# Nanobody variants against the Barwin domain of pro-hevein

The target was the Barwin domain of pro-hevein, a latex protein of the rubber tree, Hevea brasiliensis.

Target sequence: GSASNVLATYHLYNSQDHGWDLNAASAYCSTWDANKPYSWRSKYGWTAFCGPVGAHGQSSCGKCLSVTNTGTGAKTTVRIVDQCSNGGLDLDVNVFRQLDTDGKGYERGHITVNYQFVDCGD

Starting nanobody: EVKLVESGGGLVQPGGSLRLSCAASGFISSLDLYAWYRQTPGKQRDLVADILGGSNTRYGDSVKGRFTISRDNTKNTVYLQMNSLKPEDTAVYYCTALSDKARGYSPDGASWGQGTQVTVSS

The site spanned the target's strand residues T9 to H11, the loop and helix that follow them, and a stretch from D82 to H110 that includes the helical residues R97, K104, Y106 and E107. All structures and binding changes came from computational prediction, and none was measured. Each variant was made from the best design so far, called the template, and compared with it.

1. The first variant combined K101→M and A102→T in CDR3. K101 had only grazed target H11, L12 and A24, while A102 shared a backbone hydrogen bond with target L12. Predicted binding was essentially unchanged, and the starting design remained the template. Neither new residue kept a steady contact, but binder D32 gained a hydrogen bond to target N14, which may have offset the loss.

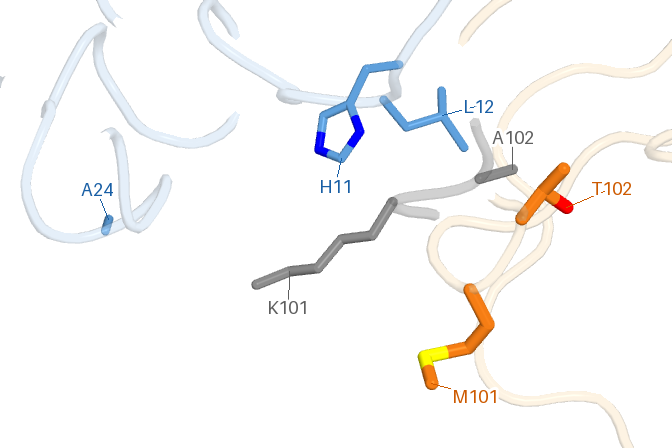
K101→M and A102→T near target H11, L12 and A24, with old side chains in gray, new ones in orange and target residues in blue. Dashes in these pictures mark polar contacts in a single prediction; a bond that most other predictions lack is treated as absent in the text.

2. R58→Y in CDR2 was paired with S99→I in CDR3. R58 had lain against target R97 and hydrogen-bonded to the backbone of target R97 and D100, whereas S99 only brushed target L12. Computed binding went down sharply, and both edits were dropped. The complex could not be modelled reliably, so there were no new contacts to interpret, and this variant alone could not assign the loss to either edit.

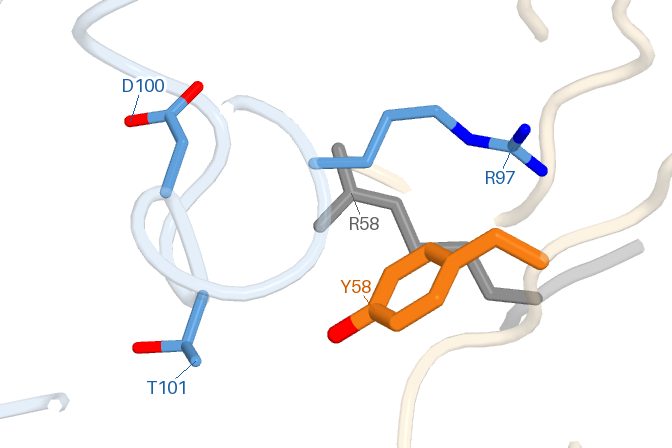
R58→Y with target R97, D100 and T101.

3. S29→G in CDR1 came with A110→P in CDR3. S29 had no lasting contact, and A110 rested on target Y106. Predicted affinity was slightly higher, and this variant became the template. G29 made no steady contact either, while P110 touched both Y106 and E107 of the target. Elsewhere, binder N56 gained a hydrogen bond to target R97, although binder T96 and W112 gave up interactions with Y106. The proline ring may have fitted this surface better or stiffened the loop, but the edits were not tested separately.

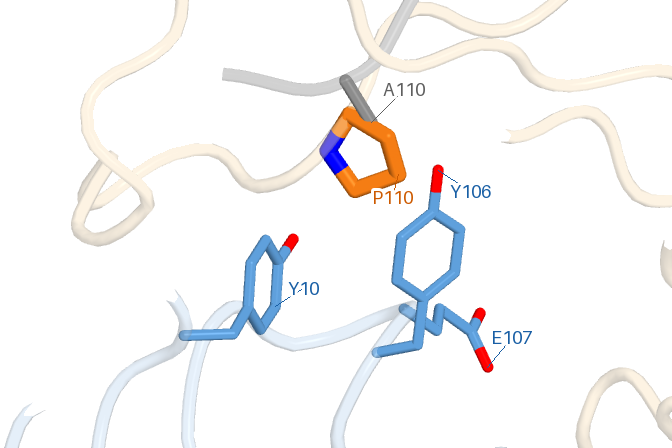
A110→P with target Y10, Y106 and E107.

4. Y105→S shortened a CDR3 side chain that had leaned on target T9. Computed binding held about level, and the template was kept. S105 touched target N86 instead, suggesting that the aromatic contact with T9 was dispensable.

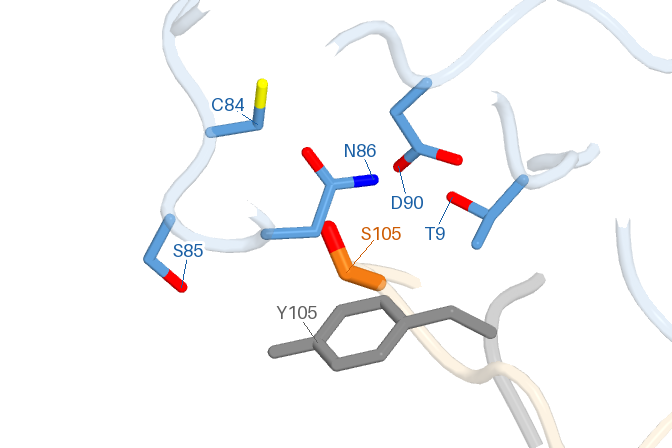
Y105→S with target T9, C84, S85, N86 and D90.

5. N56→Q lengthened a CDR2 amide that had hydrogen-bonded to target N94 and R97, with its backbone also bonding to R97. The variant was expected to bind about as well as the template and was not adopted. Q56 retained only the backbone bond. Binder R103 meanwhile gained polar contacts with target Y13, Q83 and D90, possibly in compensation.

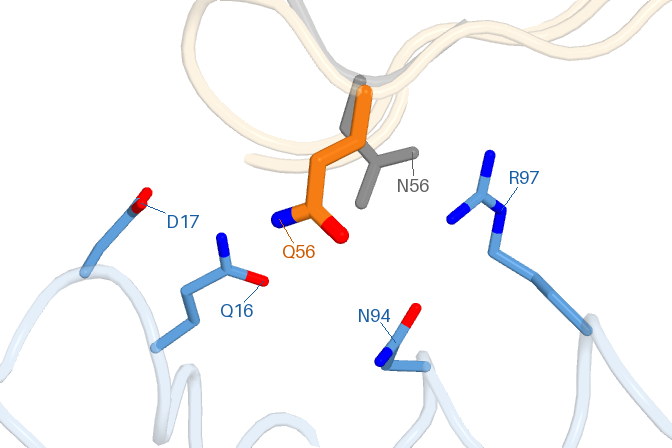
N56→Q with target Q16, D17, N94 and R97.

6. R58→T put a short polar residue in place of the arginine that had reached the backbone of target R97 and D100. Predicted binding was weaker, so R58 stayed. T58 formed a hydrogen bond to R97 but lost the bonds to the target backbone and the packing against R97. Threonine was probably too short to span the gap.

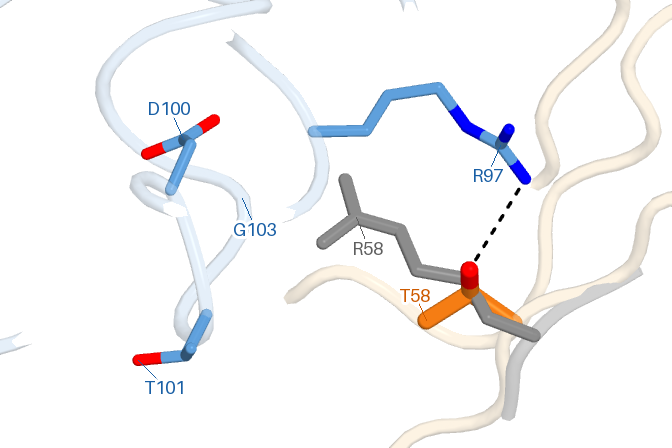
R58→T with target R97, D100, T101 and G103.

7. R58→K exchanged the same arginine, with its bonds to the target backbone, for another long, positive residue. Predicted affinity hardly moved, and the template stood. K58 still bonded to the backbone of target R97, though not to that of target D100. A long, flexible hydrogen-bond donor seemed sufficient, even beside the like charge of R97.

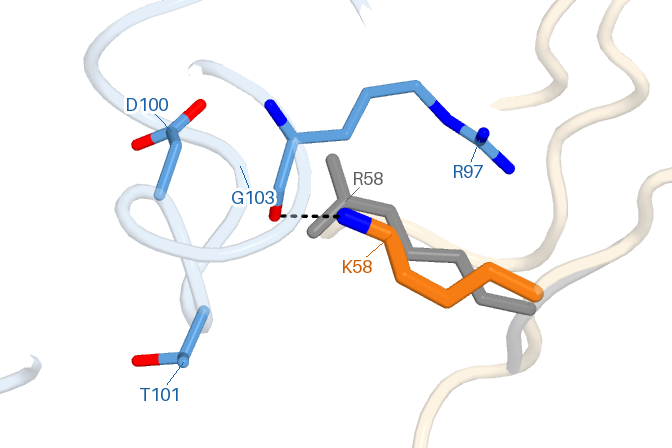
R58→K with target R97, D100, T101 and G103.

8. P110→D placed an acid where proline had contacted target Y106 and E107. Computed binding went down, and the edit was discarded. D110 had no stable contact with the target. The likely costs were lost nonpolar packing against Y106 and repulsion from the negatively charged E107.

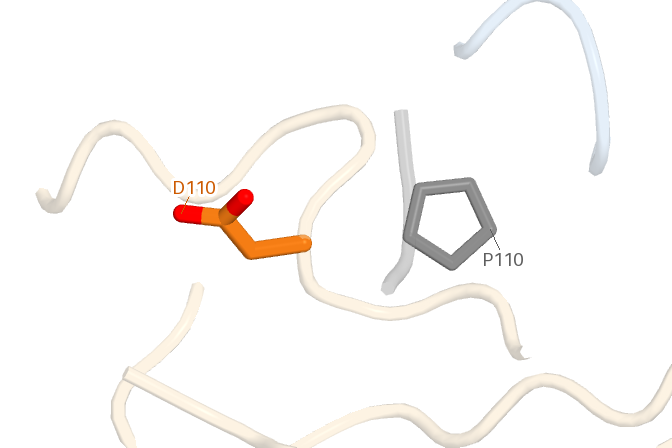
P110→D, with the old binder laid onto the new pose and no target residue close enough to be drawn.

9. R103→L removed the charge from a CDR3 position that had rested against target H11. There was little change in predicted binding, and the edit was not carried forward. L103 found no steady partner, which suggested that the H11 contact contributed little.

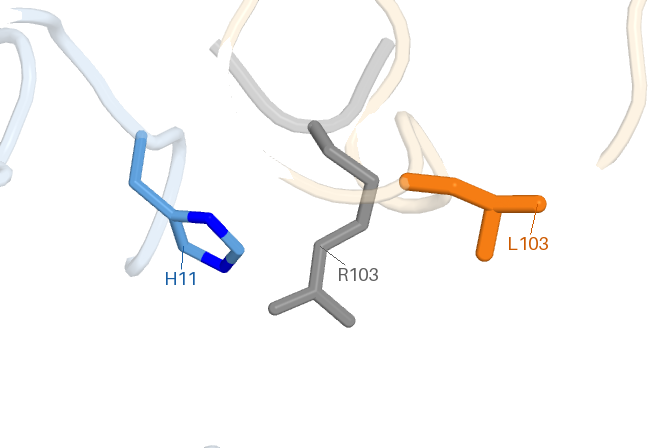
R103→L with target H11.

10. R58→Y, this time alone, replaced the arginine that lay along target R97 and bonded to the nearby backbone. The variant was expected to be a weaker binder and was set aside. Y58 hydrogen-bonded to the backbone of target T101 instead. Tyrosine and threonine both lacked the bond to the R97 backbone that arginine and lysine made, pointing to that bond as the useful feature. The drop was smaller than in variant 2, so S99→I may have added to that loss, although the templates differed.

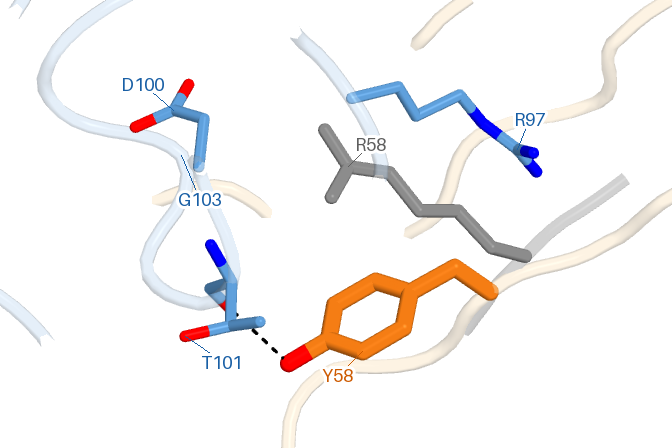
R58→Y with target R97, D100, T101 and G103.

11. P110→L swapped the proline against target Y106 and E107 for a larger nonpolar residue. Computed binding stayed much the same, and the template kept P110. L110 still packed against Y106. Set beside the aspartate result, this suggested that nonpolar contact mattered more here than the proline ring itself.

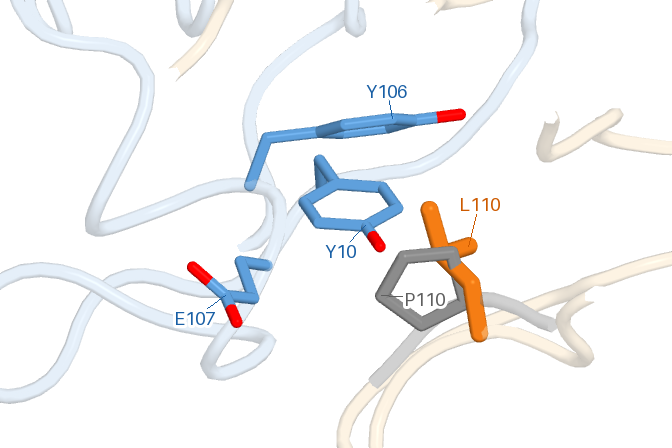
P110→L with target Y10, Y106 and E107.

12. T57→Y in CDR2 was combined with R103→H in CDR3. T57 had only skimmed target R97, and R103 had lain against target H11. Predicted affinity was comparable to the template's, and neither edit was retained. Y57 remained at the margin of R97, while H103 made only glancing contact with target Y10. As in variant 9, the H11 contact appeared expendable.

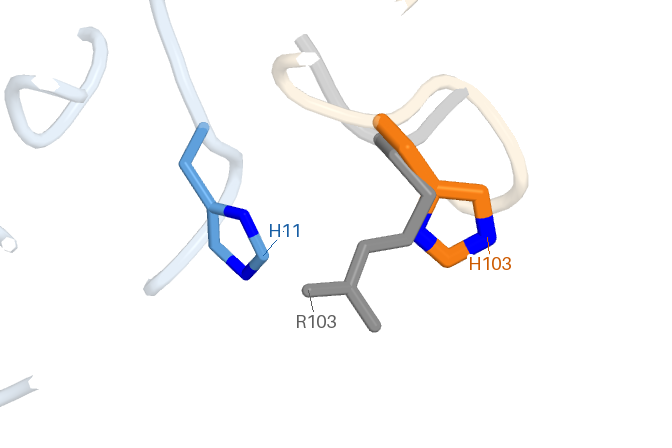
R103→H with target H11.

13. S30→K added a long, positive side chain at a CDR1 position that had no steady contact. Predicted binding was stronger, and the variant became the template. K30 formed a salt bridge with target D17, and no other contacts changed. Lysine apparently supplied the reach and charge to engage an acid that serine had left unused.

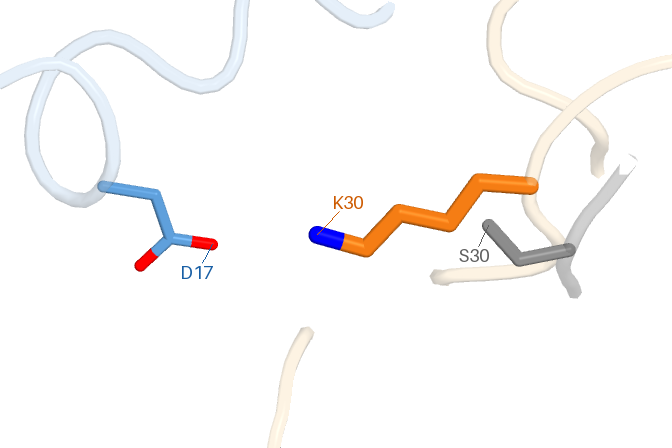
S30→K with target D17.

14. N56→D turned the CDR2 amide into an acid of similar size. In this template, N56 had hydrogen-bonded to target R97 through both side chain and backbone. Computed binding went up, and the edit was kept. D56 preserved the backbone bond and formed a salt bridge with R97. Binder D50 also packed against R97, and binder L98 replaced L52 against target V93. Since neutral glutamine had made little difference here, the complementary charge was the likely benefit.

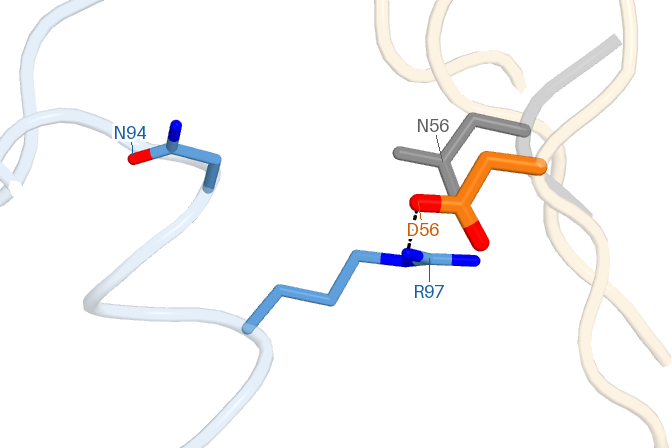
N56→D with target N94 and R97.

The best design was variant 14, which carried S29→G, S30→K, N56→D and A110→P. Its predicted binding was far stronger than that of the starting nanobody, and its interface was modelled with confidence.

Final sequence: EVKLVESGGGLVQPGGSLRLSCAASGFIGKLDLYAWYRQTPGKQRDLVADILGGSDTRYGDSVKGRFTISRDNTKNTVYLQMNSLKPEDTAVYYCTALSDKARGYSPDGPSWGQGTQVTVSS

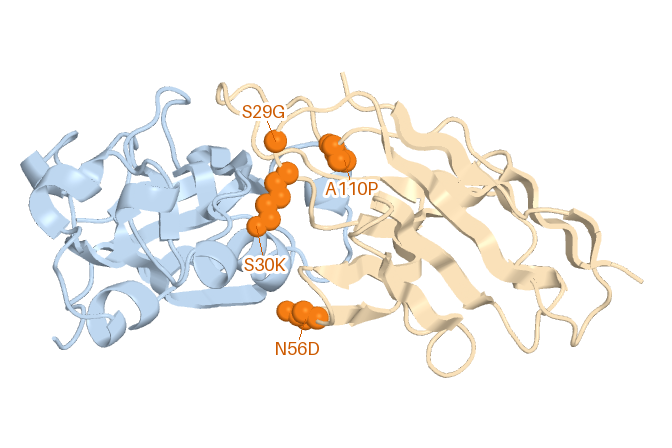
The whole final complex, with the target in pale blue, the binder in pale orange and the side chains that differ from the start as orange spheres.

Overall, the predictions favored a binder that complemented the target's charges, with lysine at binder position 30 for target D17 and aspartate at 56, alongside D50, for target R97. They also favored a long, positive donor at binder position 58, either arginine or lysine, able to reach the R97 backbone.

Target Y106 was surrounded by binder L33, Y37, L98 and position 110, where proline and leucine served about equally. The framework also contributed, with binder D46 pairing with target K104 and binder R45 and W112 lying against target E107. Of these binder positions, only 110 was varied, so the case for the others rested on modelled contacts alone.

Binder positions 57, 101 to 103 and 105 tolerated the edits tried, without predicted gain. The choices the predictions disfavored were threonine or tyrosine at 58, especially tyrosine together with isoleucine at 99, and an acid at 110.